# Designing a minibinder against a DUF937 domain-containing protein

Target sequence: MSLFNQIASLLGGEKINQFKTVLEWVETQGGIEGLVKQFNSAGLSELIQSWISTGSNLPINAEQIVQVFSSPVINELAAKINMNTAEASDMAAQYLPKLVDKLTPEGVIPKELDLMSAGMDILKAKIFGG

Starting binder sequence: MSREEKLVAAIEMAKINAEWAVEDSEKLSKAIKRYLEEGTEESKRRVEVLARILRKKFDDINDLIAMIERLMQ

Co-folded model of the target and the binder:
Amino acid sequence: MSLFNQIASLLGGEKINQFKTVLEWVETQGGIEGLVKQFNSAGLSELIQSWISTGSNLPINAEQIVQVFSSPVINELAAKINMNTAEASDMAAQYLPKLVDKLTPEGVIPKELDLMSAGMDILKAKIFGG
Amino acid sequence: MSREEKLVAAIEMAKINAEWAVEDSEKLSKAIKRYLEEGTEESKRRVEVLARILRKKFDDINDLIAMIERLMQ
């Protein structure tokens, strides 16, 4: 097994493509504004507001992820990333606060946010420094 | 991150941007068609926004290819 194949499977292809898929999924939910609406509807607005605002991020667990998005929506995400529903819920709970926080660095939702371009900027900074 | 890790990341990110650029090009094409039919300030602004978004995807691809070229020196 070549070193290239080990590195590609561990860091490059899978993780970057998972990040891509999560970004695209957030876009289908209406972007950050759409997420706010769904969190408000679920009665969990304080969680997403803590991720948007400057300061400490409140945690979310997998049960709350399902409460916000519903099982059918999480099942679709799970299928796209080749995970089962439980794994997809856990992954979303771990990464969604960080993603929202990084996409709202000034404590507000940017006007005319291009989610894909902003996500690519996050990846470039993480991988190539900054 | 090692040189090898950066090479793999750069090409994967460039591939993703290329996929998004195709999608953005299709959106821009539709926006231009609508602007040519309607001629409103709103349809004009949509073309301008989408063109800027598409340009960003190509700028990122160029940056990532340049990173690959530097890593190969």

Every verdict on binding here is computed from the interface of a predicted structure, so neither structures nor outcomes are measured.

## Helix 2 and the target's acidic patch

Q: In trial 1, is Lys56Ala likely to strengthen binding?

A: No, it probably weakens it. Lys56, on binder helix 2, forms a salt bridge with target Asp121, while alanine only grazes target Asp114 and Ser117. Binder Lys57 also loses its hydrogen bond to Ser117. These polar contacts seem to outweigh any repulsion between Lys56 and nearby target Lys124.

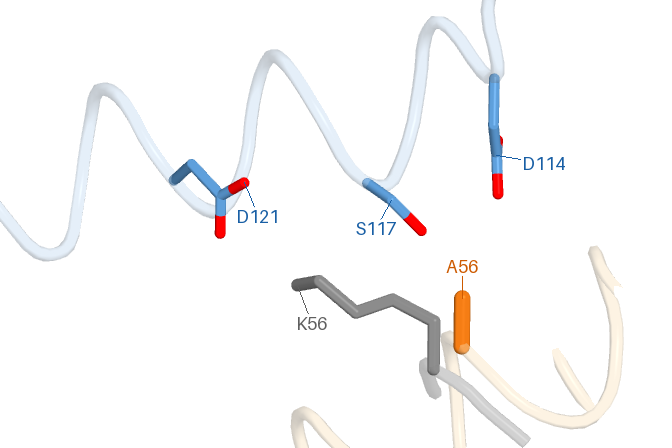
Lys56Ala beside target Asp114, Ser117 and Asp121, with the old side chain in gray, the new one in orange and target residues in blue. These views use one predicted model apiece and draw its polar contacts as dashes; some don't hold up in repeat predictions, and the text doesn't count them.

Q: Trial 2 makes Ile53Phe. Which is predicted to bind more tightly, this variant or the starting design?

A: The variant. Both side chains rest against target Asp114 from helix 2, and the only new feature is an unfavorable approach of binder Asp24 to that same residue. The contacts do not explain the gain, though the broader ring may cover the surface better. Ile53Phe is carried forward.

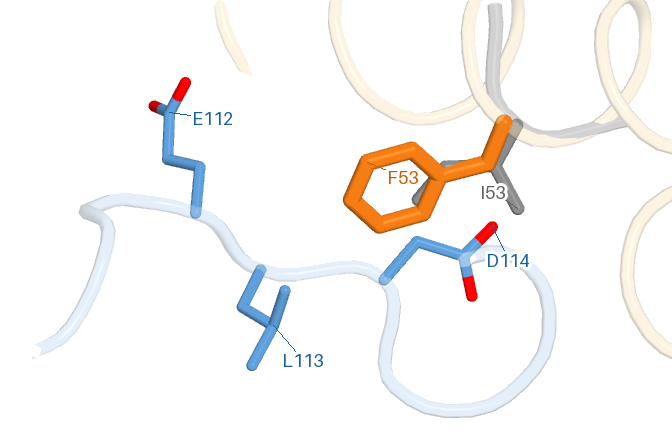
Ile53Phe beside target Glu112, Leu113 and Asp114.

## Both helices along target Met120 to Phe128

Q: In trial 3, does Glu5Asp + Asn17Ile + Asp60Lys leave affinity intact?

A: No, predicted affinity drops sharply. On helix 1, the shorter Asp5 loses target Leu11, while Ile17 stays against target Met120. On helix 2, Lys60 trades a salt bridge with target Lys124 for one with target Asp121 and a hydrogen bond to target Ser117. Binder Lys56 loses its own bridge to Asp121, so the lysines may compete, but no single mutation can be blamed.

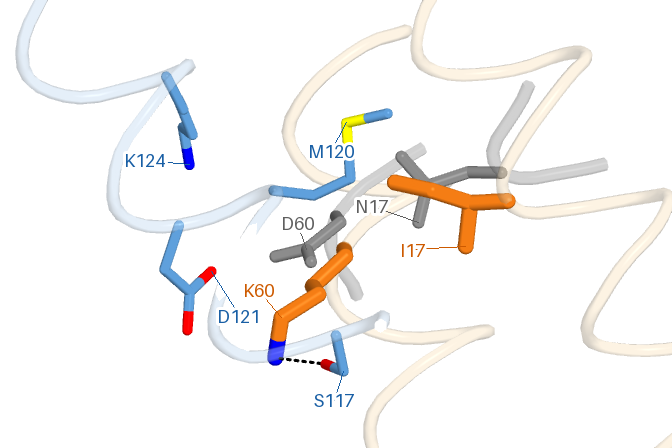
Asp60Lys and Asn17Ile with target Ser117, Met120, Asp121 and Lys124.

Q: Is Leu64Asp, in trial 4, likely to strengthen binding?

A: No, binding probably weakens. Leu64 on helix 2 only brushes target Lys124 and Phe128, and aspartate gains a salt bridge with that lysine. However, binder Ala9 and Ala10 lose contact with target Ile127 and Phe128, respectively. In this setting, the new charge pair may not repay the lost hydrophobic packing.

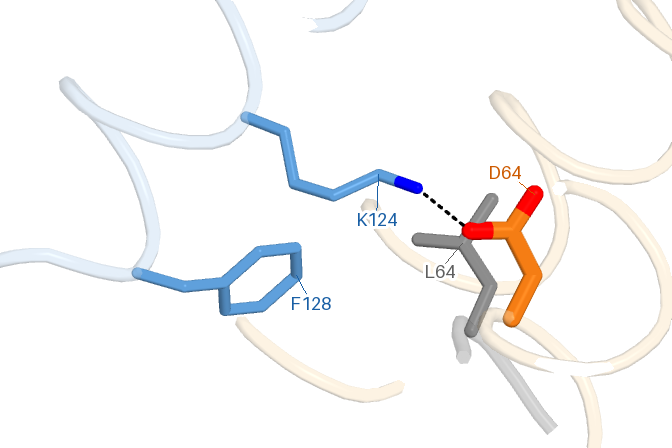
Leu64Asp next to target Lys124 and Phe128.

Q: Trial 5 makes Arg45Phe + Asp60Tyr + Leu64Met. Which should bind more tightly, this variant or the best design so far?

A: The best design so far, by prediction. On helix 2, Phe45 lies against target Glu112, Tyr60 meets target Met120 and hydrogen-bonds to Asp121 and the Ser117 backbone, and Met64 contacts target Lys124 and Phe128. The salt bridges from Arg45 to target Glu112 and from Asp60 to target Lys124 disappear, along with some helix 1 packing. The added bulk apparently fails to compensate.

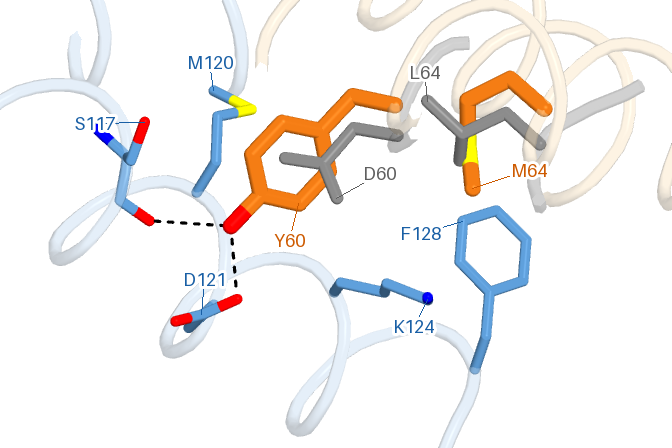
Asp60Tyr and Leu64Met with target Ser117, Met120, Asp121, Lys124 and Phe128.

Q: Does affinity survive Asn17Gln + Lys57Gln + Asp60Tyr in trial 6?

A: No, predicted affinity falls steeply. The variant cannot be placed reliably on the target, so its contacts are unknown. Beforehand, binder Asn17 touches target Met120, while Lys57 and Asp60 pair with target Asp114 and Lys124. Removing both charges is a plausible cause, though Gln17 may contribute.

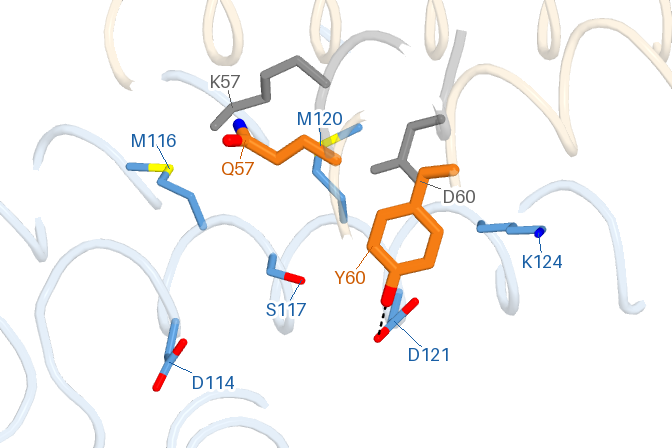
Asp60Tyr and Lys57Gln with target residues including Asp114, Ser117, Asp121 and Lys124.

Q: In trial 7, is Ala9Val + Asn17His + Lys57Arg likely to tighten binding?

A: No, it probably weakens it greatly. Val9 on helix 1 adds target Ile16 and Phe128 to its Ile127 contact, and His17 still meets target Met120. Arg57 keeps the salt bridge to target Asp114 but drops the hydrogen bond to Ser117. Binder Met13 loses target Phe128, so the larger side chains may disturb their neighbors' fit.

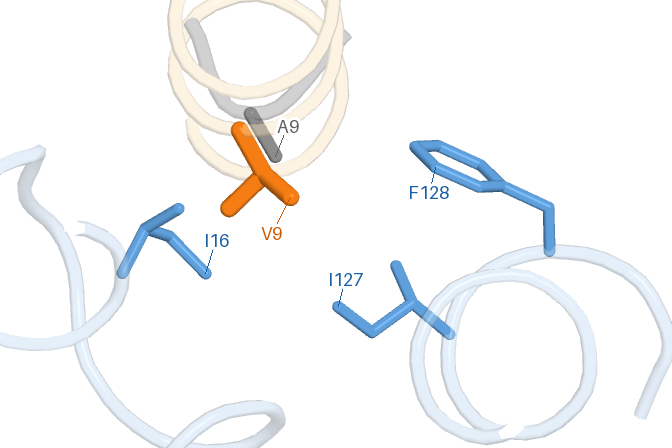
Ala9Val among target Ile16, Ile127 and Phe128.

Q: Compare Glu5Trp + Ala10Phe + Arg45His, trial 8, with the best design so far. Which is expected to bind more tightly?

A: The best design so far. On helix 1, Trp5 reaches target Gly12 as well as Leu11, and Phe10 reaches target Ile127 as well as Phe128. Yet binder Lys6 and Met13 lose Phe128, and Ala9 loses Ile127 as Met13 picks it up. His45 also gives up the salt bridge to target Glu112. The large rings may displace existing packing as they add their own.

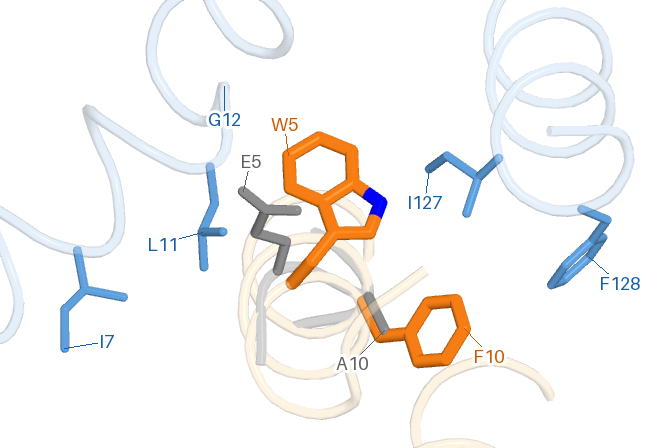
Glu5Trp and Ala10Phe with target Ile7, Leu11, Gly12, Ile127 and Phe128.

## In and around the central contact face

Q: Does Phe58Val, in trial 9, leave affinity intact?

A: Yes, predicted affinity is about the same. Neither residue at this helix 2 position makes steady contact with the target, which probably explains the indifference. The mutation is not carried forward.

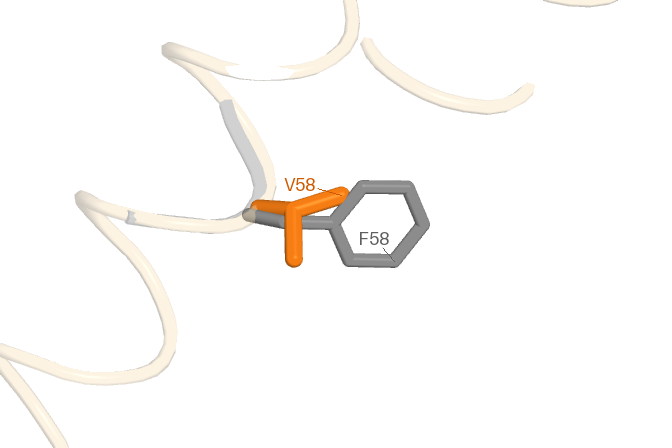
Phe58Val, with no target residue near enough to be drawn.

Q: In trial 10, is Ala10Val + Glu12Lys + Phe53Met likely to strengthen binding?

A: No, it probably weakens it. Val10 still meets target Phe128, and Met53 still meets target Asp114. Lys12 on helix 1 lies against target Gly13 and Ile16 but lacks glutamate's hydrogen bond to target Asn17. Binder Met13 and Ile16 lose target Phe128 and Met120, respectively, although helix 2 gains some packing. The lost bond, ring or helix 1 contacts could each matter.

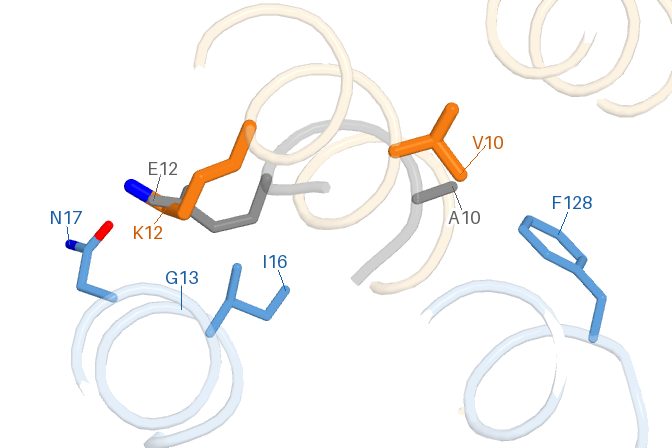
Glu12Lys and Ala10Val with target Gly13, Ile16, Asn17 and Phe128.

Q: Trial 11 makes Met13Phe + Trp20Leu + Leu64Asp. Which is predicted to bind more tightly, this variant or the best design so far?

A: The variant. Phe13 on helix 1 keeps methionine's contacts with target Ile16, Met120, Leu123, Lys124 and Phe128, and adds Ile127. Leu20 retains target Met116 but gives up Met120 and the hydrogen bond to target Glu24. Asp64 again pairs with target Lys124.

A rigid aromatic ring plausibly suits the largely hydrophobic surface around position 13, but its effect is not isolated. Since Leu64Asp alone is unfavorable, the gain presumably comes from the helix 1 mutations or from the combination. All three are carried forward alongside Ile53Phe.

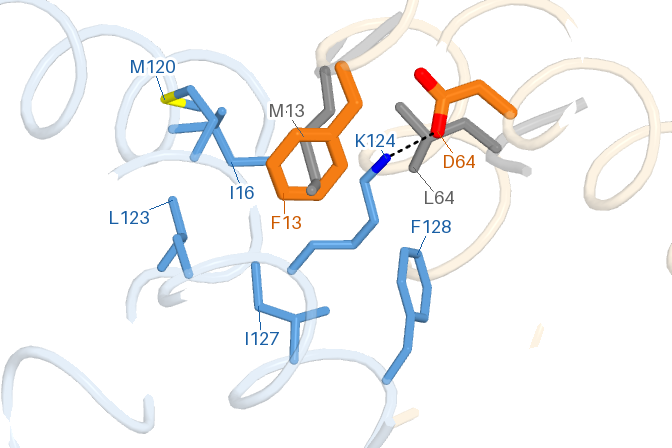
Met13Phe and Leu64Asp with target Ile16, Met120, Leu123, Lys124, Ile127 and Phe128.

Q: Does Lys57Thr, in trial 12, preserve affinity?

A: No, computed affinity drops. Lys57 extends from helix 2 to form a salt bridge with target Asp114 and lie along target Ser117. Threonine, short and uncharged, hardly reaches Asp114. Both length and charge probably matter, though trial 7, with arginine among its mutations, shows that keeping the bridge is no guarantee.

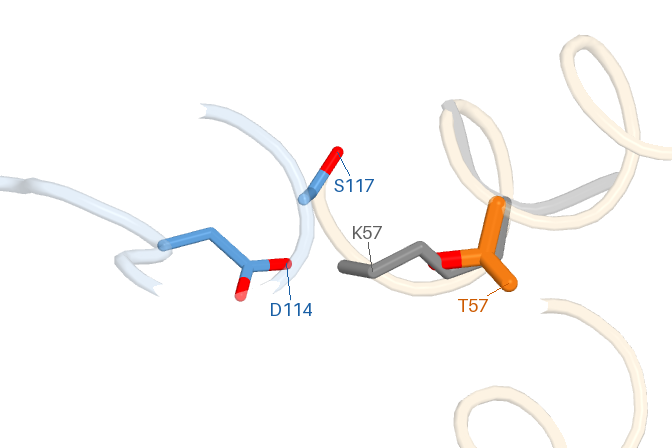
Lys57Thr beside target Asp114 and Ser117.

Q: Is Phe13Lys, in trial 13, likely to strengthen binding?

A: No, it probably weakens it severely. Phe13 nestles among target Ile16, Met120, Leu123, Lys124, Ile127 and Phe128, whereas the lysine variant has no dependable modelled position on the target. Burying a positive charge among nonpolar side chains, next to another lysine, would likely be costly.

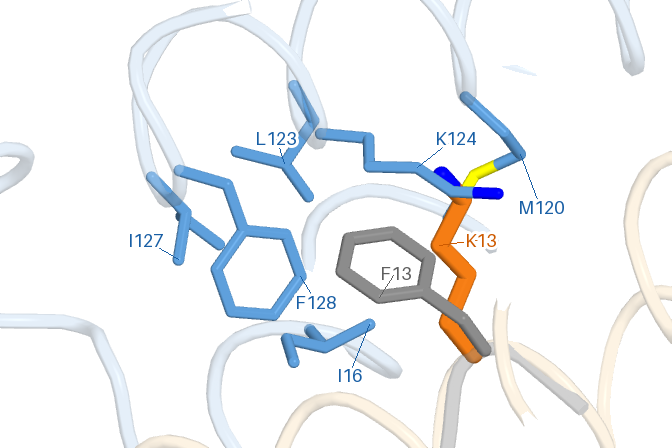
Phe13Lys, overlaid on the earlier design's pose, with target Ile16, Met120, Leu123, Lys124, Ile127 and Phe128.

## The flanks of the hydrophobic patch

Q: Compare Glu19Ile + Leu20Phe + Lys56Gln, trial 14, with the best design so far. Which is expected to bind more tightly?

A: The best design so far. Binder Phe20 adds packing against target Lys20 and Met120, but its helix 1 neighbor Ile19 loses the salt bridge to target Lys20. Gln56 loses both the bridge to target Asp121 and the hydrogen bond to target Ser117. Together with trial 1, this suggests that the charge at position 56 is useful, although its share here is uncertain.

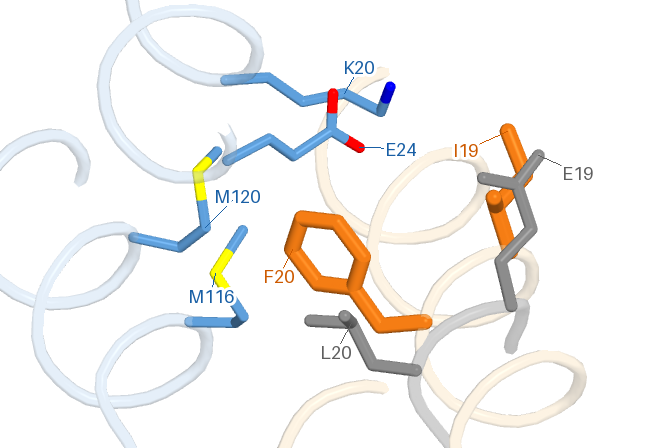
Leu20Phe and Glu19Ile with target Lys20, Glu24, Met116 and Met120.

Q: In trial 15, does Ala10Pro leave affinity intact?

A: No, predicted affinity falls. Either residue only skims target Phe128, but binder Lys6 now loses its contact with that ring. Proline cannot donate a backbone hydrogen bond, so it may distort this stretch of helix 1.

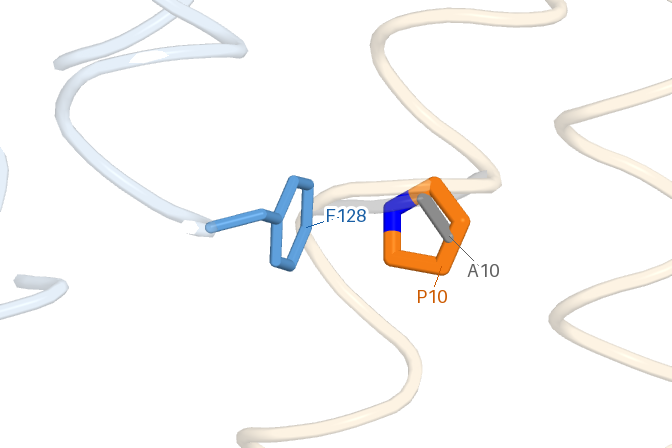
Ala10Pro near target Phe128.

Q: Is Glu19Leu + Leu20Lys + Val49Ile, in trial 16, likely to improve binding?

A: No, binding is probably much weaker. Binder Lys20 keeps target Met116 and gains a salt bridge to target Glu24, while Ile49 on helix 2 stays against target Glu112. Leu19 loses the bridge to target Lys20, and binder Lys57 slips off target Ser117. As in trial 14, removing Glu19 may contribute, but the contacts do not clearly explain so large a drop.

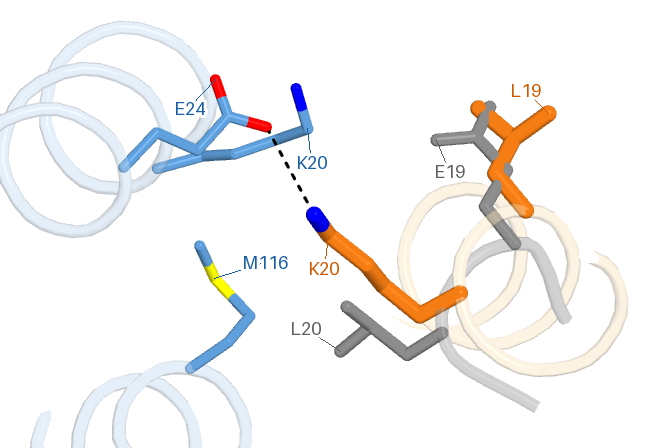
Leu20Lys and Glu19Leu with target Lys20, Glu24 and Met116.

Q: Trial 17 makes Val49Leu + Phe53Met + Asp60Glu. Which is predicted to bind more tightly, this variant or the best design so far?

A: The best design so far. On helix 2, Leu49 and Met53 keep the contacts with target Glu112 and Asp114. The longer Glu60 gains a salt bridge to target Lys124 but remains near the like charge of target Asp121. Binder Arg52 loses its bridge to Glu112, and Lys57 loses target Ser117. These losses, or the missing ring at position 53, may outweigh the new pair.

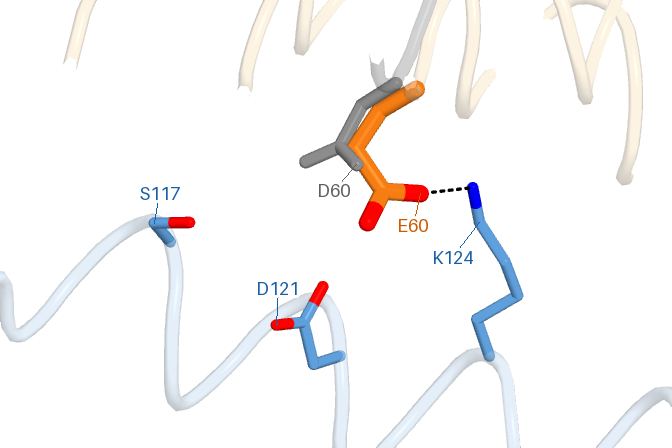
Asp60Glu beside target Ser117, Asp121 and Lys124.

## The whole interface

The best design overall carries Met13Phe + Trp20Leu + Ile53Phe + Leu64Asp. Its interface is modelled with confidence, and it is predicted to bind more tightly than the starting design.

Its sequence: MSREEKLVAAIEFAKINAELAVEDSEKLSKAIKRYLEEGTEESKRRVEVLARFLRKKFDDINDDIAMIERLMQ

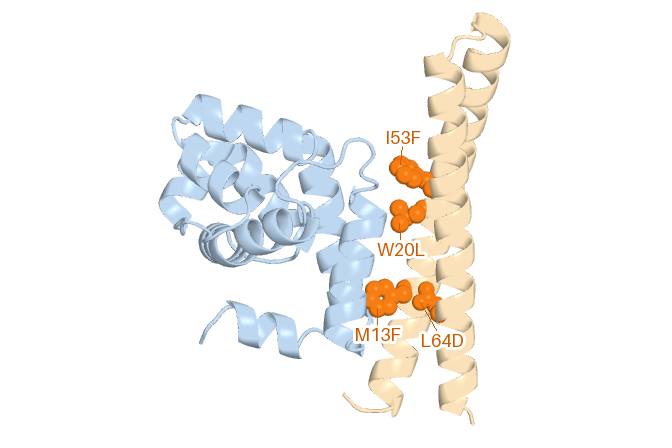
The final complex, with the target in pale blue, the binder in pale orange and side chains that differ from the start as orange spheres.

The predictions favor a hydrophobic center flanked by complementary charges. On helix 1, position 13 calls for a large nonpolar side chain, such as phenylalanine, against target Ile16, Met120, Leu123, Ile127 and Phe128. Nearby, the best design keeps small alanines at 9 and 10, Glu12 for target Asn17, Glu19 for target Lys20 and Leu20 for target Met116, though the evidence for these comes mostly from combined mutations.

On helix 2, the predictions favor phenylalanine over isoleucine at 53, and lysines at 56 and 57 facing target Asp121 and Asp114. Single mutations support each of these choices. Binder Arg45 and Arg52 extend the charge matching to target Glu112. Asp64 pairs with target Lys124, but is favored only in company with Met13Phe + Trp20Leu.

The predictions argue against lysine at 13, proline at 10, and short neutral side chains at 56 or 57. Every combination that replaces binder Asn17, Glu19, Arg45 or Asp60 also fares worse. Added bulk or a new salt bridge often comes at the expense of contacts elsewhere, so each gain needs weighing against the whole interface.